# Nanobody recognition of a DUF465 domain-containing protein

The target is a DUF465 domain-containing protein from Hyphomonadaceae.

Target sequence: MDGTHFDFDETTRQLQARLDQLEAEHRLLDEQVTAQQMAGADMITLQRLKREKLRLKDEISRVRGLIRPDIIA

Starting nanobody, numbered sequentially along the chain: QVQLQESGGGLVQAGGSLRLSCAASGNVGIIFRMGWYRQAPGKEREFVAAIYPLGRTEYADSVKGRFTISRDNAKNTVYLQMNSLKPEDTAVYYCASNEGDYWGQGTQVTVSS

Predicted structure:
């Protein structure tokens, strides 16, 4: 990989912005799960929301693994 | 517990545009992600686009740059703006909540050359 054609700073900024957005969505989903628990939602409904939360957590982990190109590369 | 109603389909010439809508009703508090899928006759249903509550979007490679998903959280409605339509985009388009927990009945899009 030619280092002069790869902008680590811009790539890192893009990944960090993605991570910040994903973490905000995770907080929103936490609040959504809590609200549904307090409203007495059934187990299937809660499991579906928690599944979305796990998918989001997996994506957050994936993006964190990419955020340091010199760590990854 | 959630009802999804699509609208906006129709017949359009290649290169044209259509805007689909999906209105959600019922217990919308259990919806996190809204998405569009499509199915042509005799083919598997395929993912088209999705949008998350804070505006993050995902697109299938085949529609990137041509389709735009958006949402109006106050109306519990998502939109799919379809530009530069191709005959290959001909399908029934379905709205879905989350990862397919609830589905609409679909709206036909037909693109003629």

All structures and outcomes described here are computed, and none has been confirmed by experiment.

## CDR2 and CDR1 against the target helices

The first mutant carries P53T+R56L, and the predicted outcome for binding is an improvement on the starting design. Binder R56 forms a salt bridge with target E25 but lies close to the like charge of target R18. Leucine gives up both interactions while still packing against target Q21, L22 and E25. T53 rests on target L28 as the proline does, and the binder backbone from 53 to 56 now hydrogen-bonds to E25. Replacing proline frees a backbone amide, which may help the loop cradle this carboxylate. Both changes are carried forward.

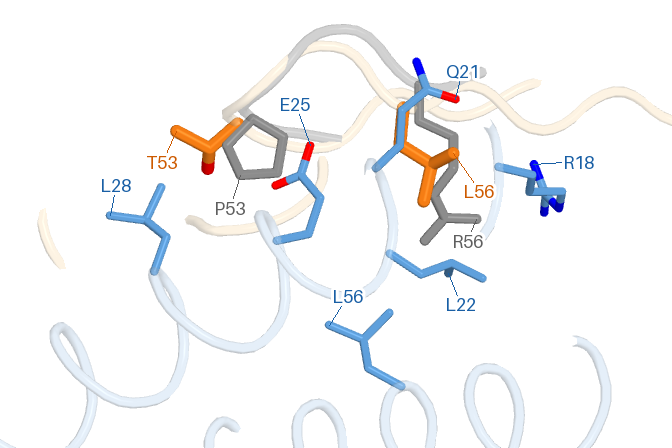
P53T+R56L near target R18, E25 and L28, with old side chains in gray, new ones in orange and target residues in blue. In every panel, a dashed line is a polar contact in that particular model; the discussion ignores those that don't recur across predictions.

Predicted affinity for G29S+F32V is improved over the best design so far. The glycine's backbone hydrogen bond to target Q32 gives way to a bond from S29 to target Q36. F32 spreads across target E25, L28, L29, E52 and L56, whereas valine keeps only L29. Elsewhere, binder L56 gains packing against target R18. The smaller residue may let the loops settle differently, but its effect cannot be separated from that of the serine. Both changes are kept.

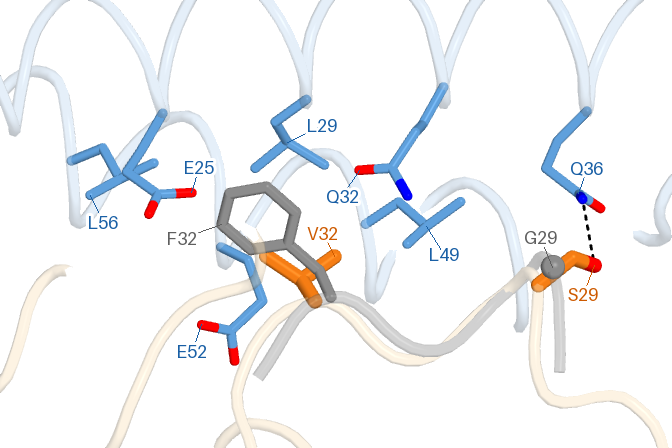
G29S+F32V beside target L29, Q32, Q36 and E52.

I30V+L56F is predicted to bind worse and is set aside. Valine meets target T45 as isoleucine does, and phenylalanine retains the leucine's partners. However, binder T57 loses its backbone hydrogen bond to target R18, and binder E58 comes near the like charge of target E59, suggesting that the ring disturbs the adjoining chain.

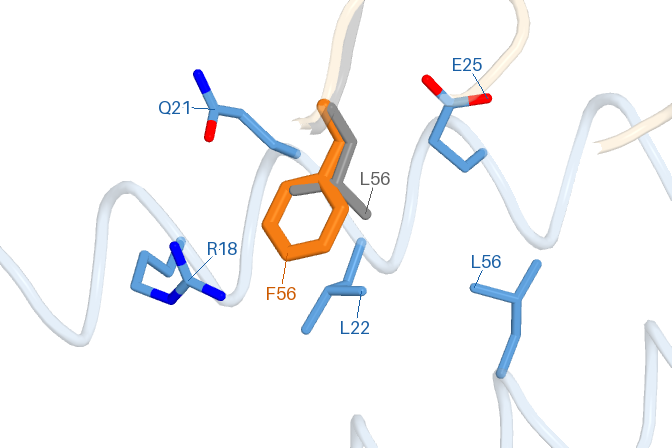
L56F among target R18, Q21, L22 and E25.

## The charged surfaces facing CDR2 and CDR3

The binder next receives L56R+E99Y, and the expected outcome is a large decline in binding. The mutant cannot be placed reliably on the target, so only the old contacts offer an explanation. Arginine would return a positive charge to the vicinity of target R18, while tyrosine would remove the salt bridge between binder E99 and target R55. Neither change is kept.

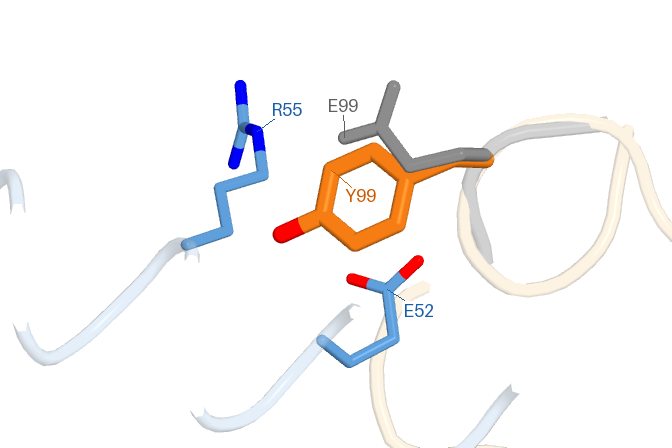
E99Y, laid onto the earlier design's pose, with target E52 and R55.

For V32F+E99S, modelled affinity is essentially unaltered, and the best design so far stands. Phenylalanine lies against target L29, as valine does. E99 pairs with target R55 but also sits near the acidic target E52, whereas serine hydrogen-bonds to both. Losing an attraction together with a repulsion may leave the balance about even.

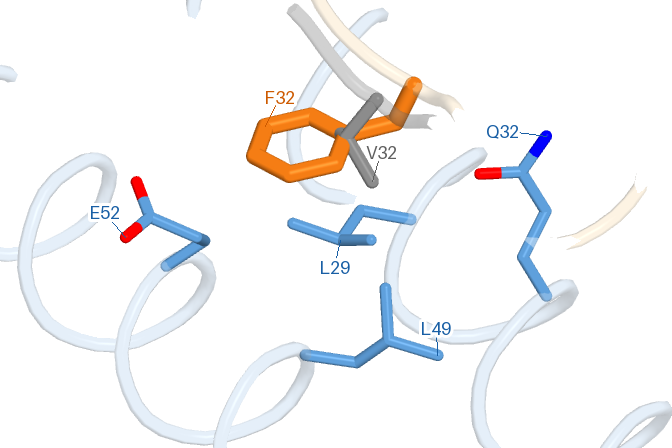
V32F beside target L29, Q32, L49 and E52.

For V32I+D101F, the prediction is worse binding, and the pair is dropped. Isoleucine adds target L49 to its contact with L29, and binder E58 gains a salt bridge with target R18. F101 still lies against target R48 but cannot form the aspartate's salt bridge, a loss that plausibly outweighs these gains.

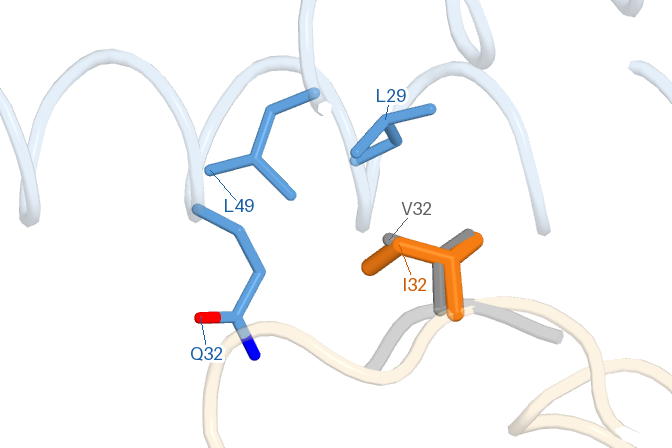
V32I with target L29, Q32 and L49.

## The CDR2 loop around target E25

Introducing L56V+T57N brings no appreciable difference in predicted binding. Valine no longer reaches target R18 but preserves the contacts with Q21, L22 and E25. Binder residue 57 bonds to R18 through its backbone, which may explain why asparagine can stand in for threonine. The best design so far retains L56 and T57.

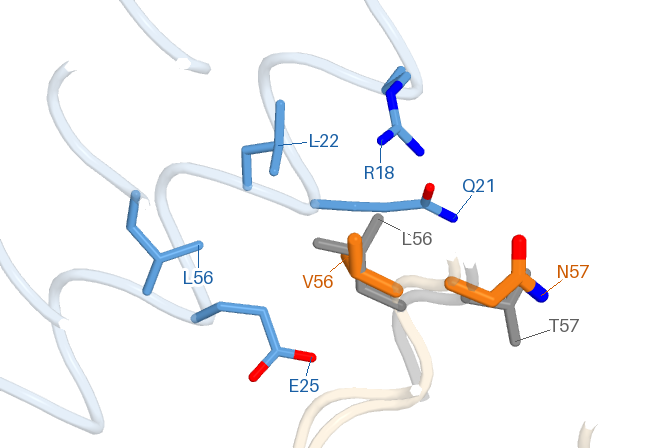
L56V+T57N near target R18, Q21, L22 and E25.

Computed affinity for Y52I+E58D is severely compromised, and the mutant, which has no dependable binding geometry, is discarded. In the best design so far, Y52 packs against target E25 and L56 and hydrogen-bonds to target R55, with which binder E58 forms a salt bridge. Isoleucine lacks the ring and hydroxyl, and aspartate has a shorter reach, so the pair may loosen the hold on R55 from both positions.

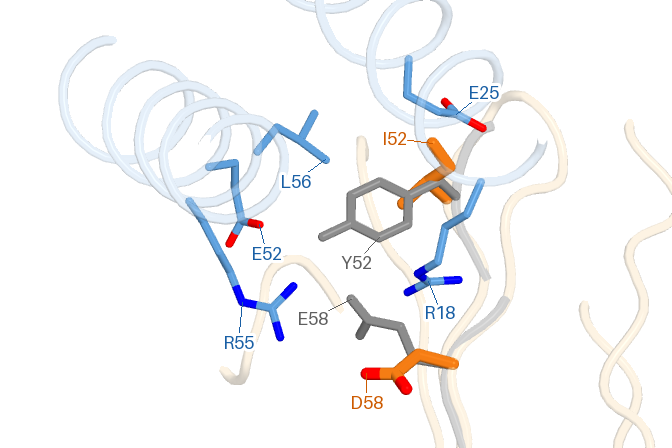
Y52I+E58D, superimposed on the earlier design's pose, with target E25, R55 and L56.

L54F+L56I is expected to bind far worse and is not retained. Binder L54 normally fits against target A24, E25 and L28, with binder L56 further along the same helix. Both replacements are hydrophobic, yet no convincing complex emerges, which suggests that side-chain shape matters at one or both sites.

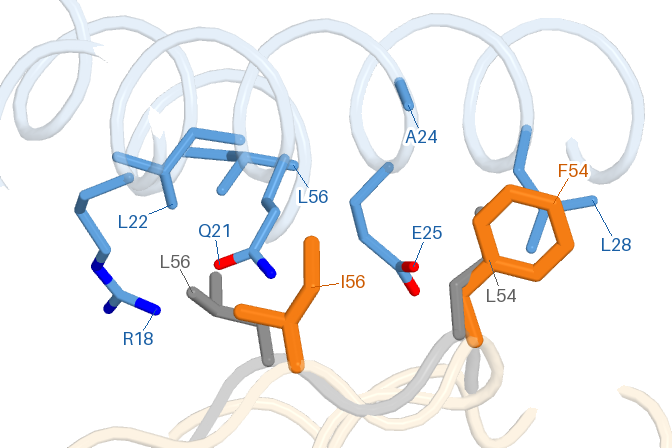
L54F+L56I with target L22, A24, E25 and L28.

When S29G+L56R restores two starting residues, the modelled outcome is a steep decline in binding, and the mutant is dropped. Its placement is uncertain, but glycine would forfeit the serine's bond to target Q36, and arginine would bring like charge toward target R18. The starting design accommodates both residues, so their cost seems to depend on the surrounding sequence.

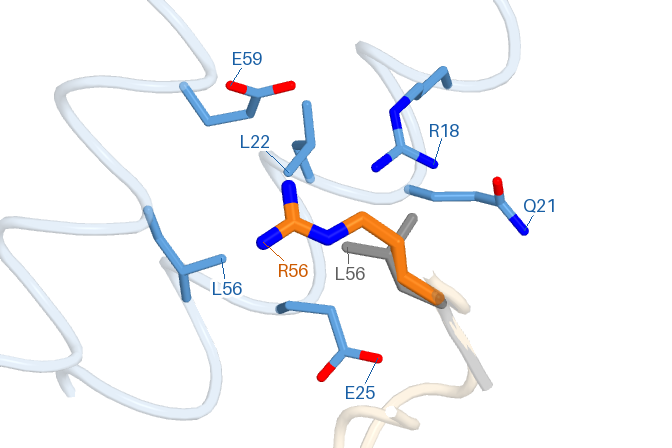
L56R, overlaid on the earlier design's pose, near target R18, E25 and E59.

Predicted affinity for T53E+Y102N is greatly reduced, with no well-defined complex, and neither change survives. T53 lies on target L28 and bonds through its backbone to target E25, so a glutamate here could repel the very carboxylate that the loop surrounds. Binder Y102 only grazes target R48, although it might also support the nanobody's own structure.

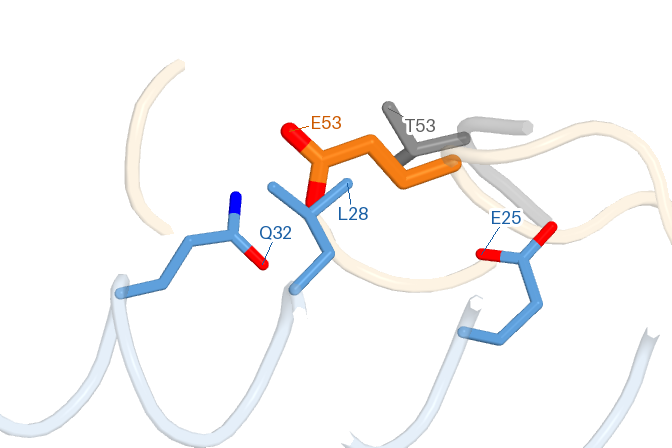
T53E, placed on the earlier design's pose, with target E25, L28 and Q32.

V32F+L56Y binds worse in the prediction and is not adopted. F32 extends from target L29 to L49 and E52, and Y56 adds a hydrogen bond to target R18. Against this, binder T57 loses its backbone bond to R18, while target E52 loses its packing with binder N98 and its backbone bond with binder E99. The T57 bond also disappears in the mutant containing L56F, pointing to a shared cost of rings at binder position 56.

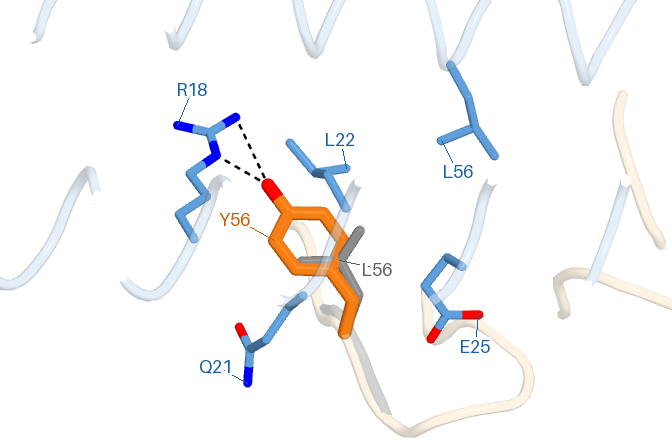
L56Y among target R18, Q21, L22 and E25.

With L54H+Y102N, the computed outcome is a large decline in binding, and the best design so far stands. No reliable arrangement is found. The more polar histidine may be a poor substitute for leucine against target A24 and L28. Y102N removes only a marginal contact with target R48, but both mutants carrying it fare badly, so it cannot be assumed harmless.

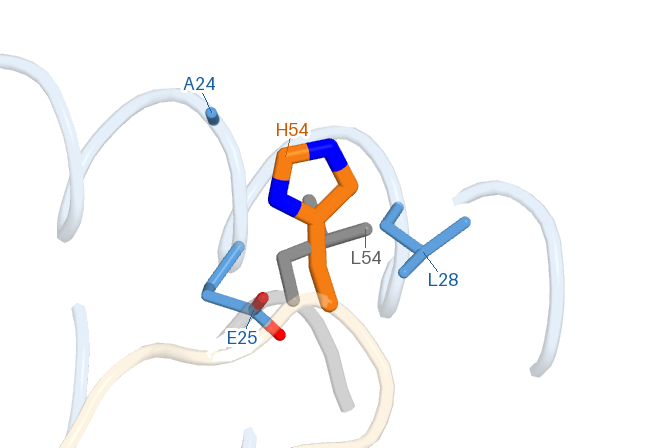
L54H beside target A24, E25 and L28.

Expected affinity for R33G+T53A is sharply diminished, and the mutant, whose position on the target is unresolved, is set aside. Removing binder R33 should relieve repulsion from target R55, but glycine may also make the end of CDR1 too flexible. Alanine, meanwhile, offers target L28 less surface than threonine does.

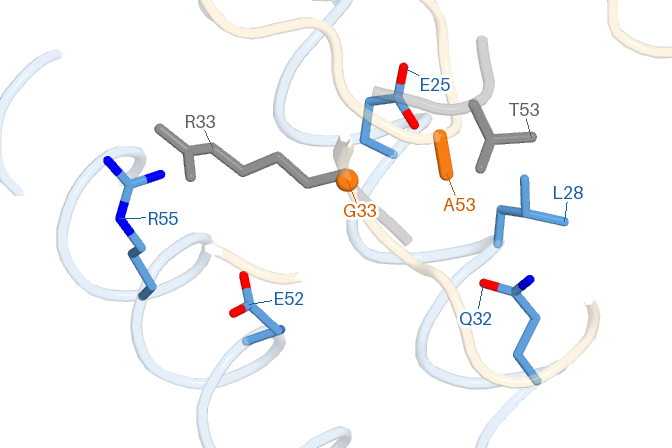
R33G+T53A, laid onto the earlier design's pose, with target E25, L28 and R55.

For T53Y+L54Y, the prediction is far worse binding, without a credible bound structure, and both changes are dropped. T53 and L54 share target L28 as a packing partner while their backbones engage target E25. Adjacent tyrosines are probably too bulky to allow this close approach.

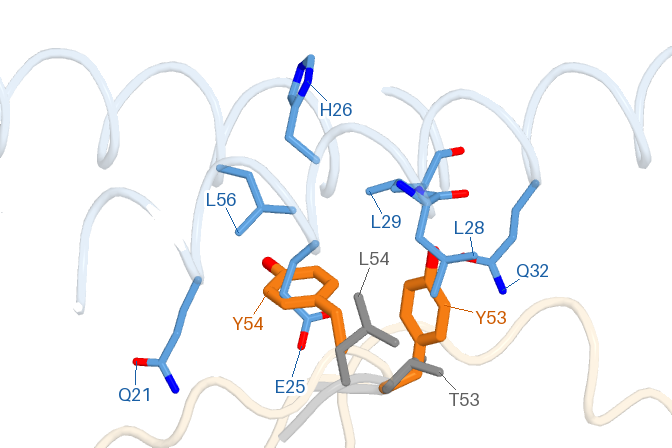
T53Y+L54Y, superimposed on the earlier design's pose, near target E25, L28 and L29.

## CDR3 at target E52, and the CDR1 and CDR2 loops

The changes V28T+E99R are made next, and the predicted outcome for binding is an improvement. E99 is attracted to target R55 and repelled by target E52. Arginine reverses this relationship, forming a salt bridge with E52 near the like charge of R55 while packing against both, and binder N98 loses its contact with E52. Binder residue 28 has no steady target contact before or after, so the new pairing is the likelier cause, though it is not tested alone. Both changes join the best design so far.

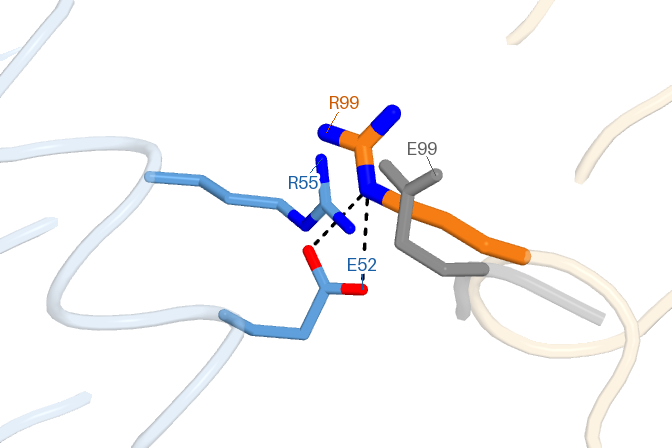
E99R with target E52 and R55.

Modelled affinity for I31S+L54H is heavily compromised, with no trustworthy placement, and the mutant is discarded. Binder I31 only brushes target Q32, whereas L54 packs against target A24, E25 and L28. A second poor result for histidine, now with a different partner, strengthens the inference that this patch prefers leucine.

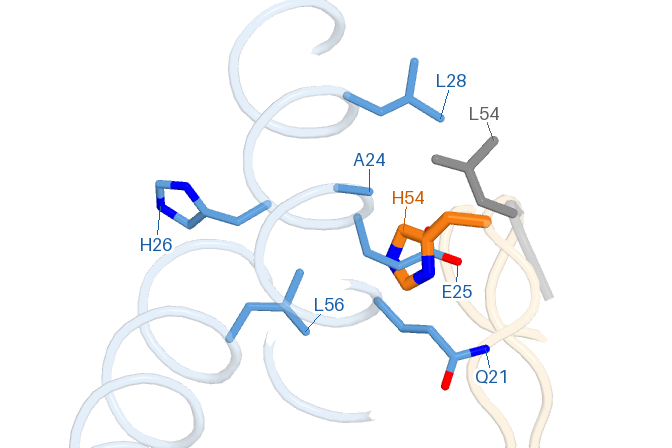
L54H, overlaid on the earlier design's pose, with target Q21, A24, E25 and L28.

S29Y+G55D is predicted to bind far worse and is not carried forward. Tyrosine trades the serine's hydrogen bond to target Q36 for glancing contact with Q32 and Q36. D55 retains the backbone bond to target E25, but the nanobody shifts, losing the packing of binder L56 on target R18 and the salt bridge from binder D101 to target R48. Either the added bulk or an acid near E25 could drive this movement.

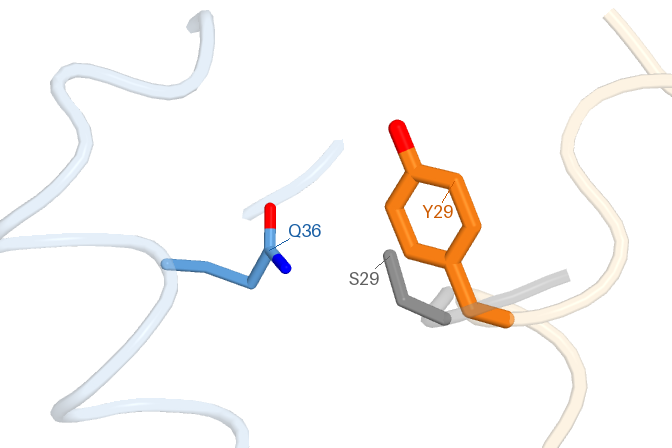
S29Y beside target Q36.

When the binder receives L54I+G55T, the expected outcome is a large decline in binding, and neither change is kept. The backbones of L54 and G55 both bond to target E25, but the mutant has no clearly defined binding mode. Isoleucine and threonine branch next to the backbone and may hinder a turn that leucine and glycine permit.

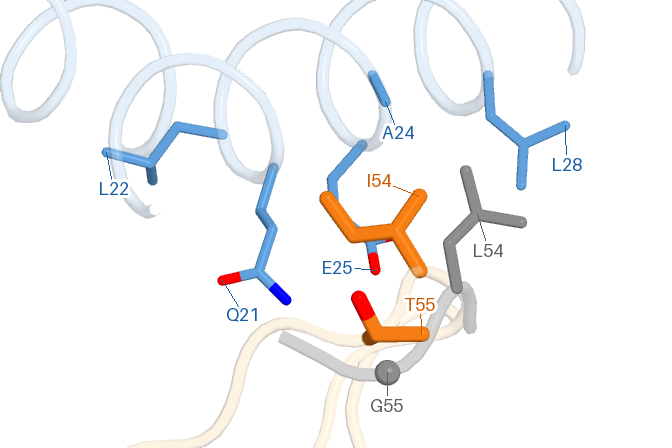
L54I+G55T, placed on the earlier design's pose, near target A24, E25 and L28.

## The interface as a whole

The best design overall carries V28T+G29S+F32V+P53T+R56L+E99R. It is predicted to bind far better than the starting nanobody, and its interface is modelled with confidence.

Final sequence: QVQLQESGGGLVQAGGSLRLSCAASGNTSIIVRMGWYRQAPGKEREFVAAIYTLGLTEYADSVKGRFTISRDNAKNTVYLQMNSLKPEDTAVYYCASNRGDYWGQGTQVTVSS

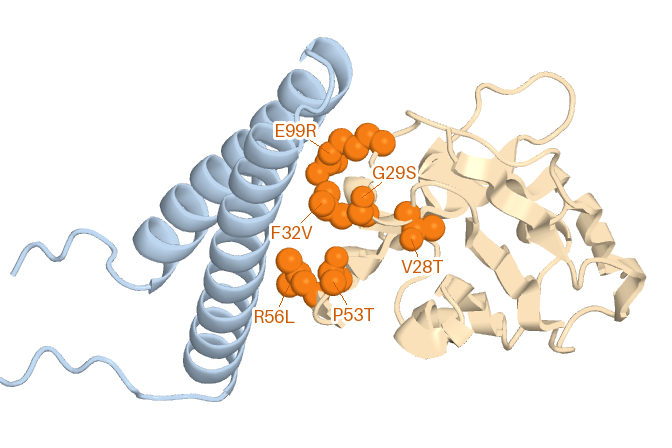
The final complex, with the target in pale blue, the binder in pale orange and side chains that differ from the start as orange spheres.

The predictions favor a CDR2 loop whose backbone from 53 to 56 surrounds target E25, with the backbone of residue 57 bonding to target R18. The preferred binder residues are tyrosine at 52, threonine at 53 and leucine at 54 over target L28, glycine at 55, and a modest aliphatic residue at 56, either leucine or perhaps valine.

In CDR1, they favor a small hydrogen-bonding residue at 29 for target Q36, isoleucine at 30 against target T45, and a hydrophobic residue at 32 against target L29, where valine suffices. In CDR3, they favor complementary charges, with arginine at 99 facing target E52 and aspartate at 101 facing target R48.

Because every mutant carries two changes, these preferences remain inferences. Within that limit, the predictions argue against rings or arginine at binder position 56, bulky or acidic residues at 53, a large residue at 29, and loss of the charge at 101. Most consistently, they argue against replacing L54 or G55, where the loop meets the target helix.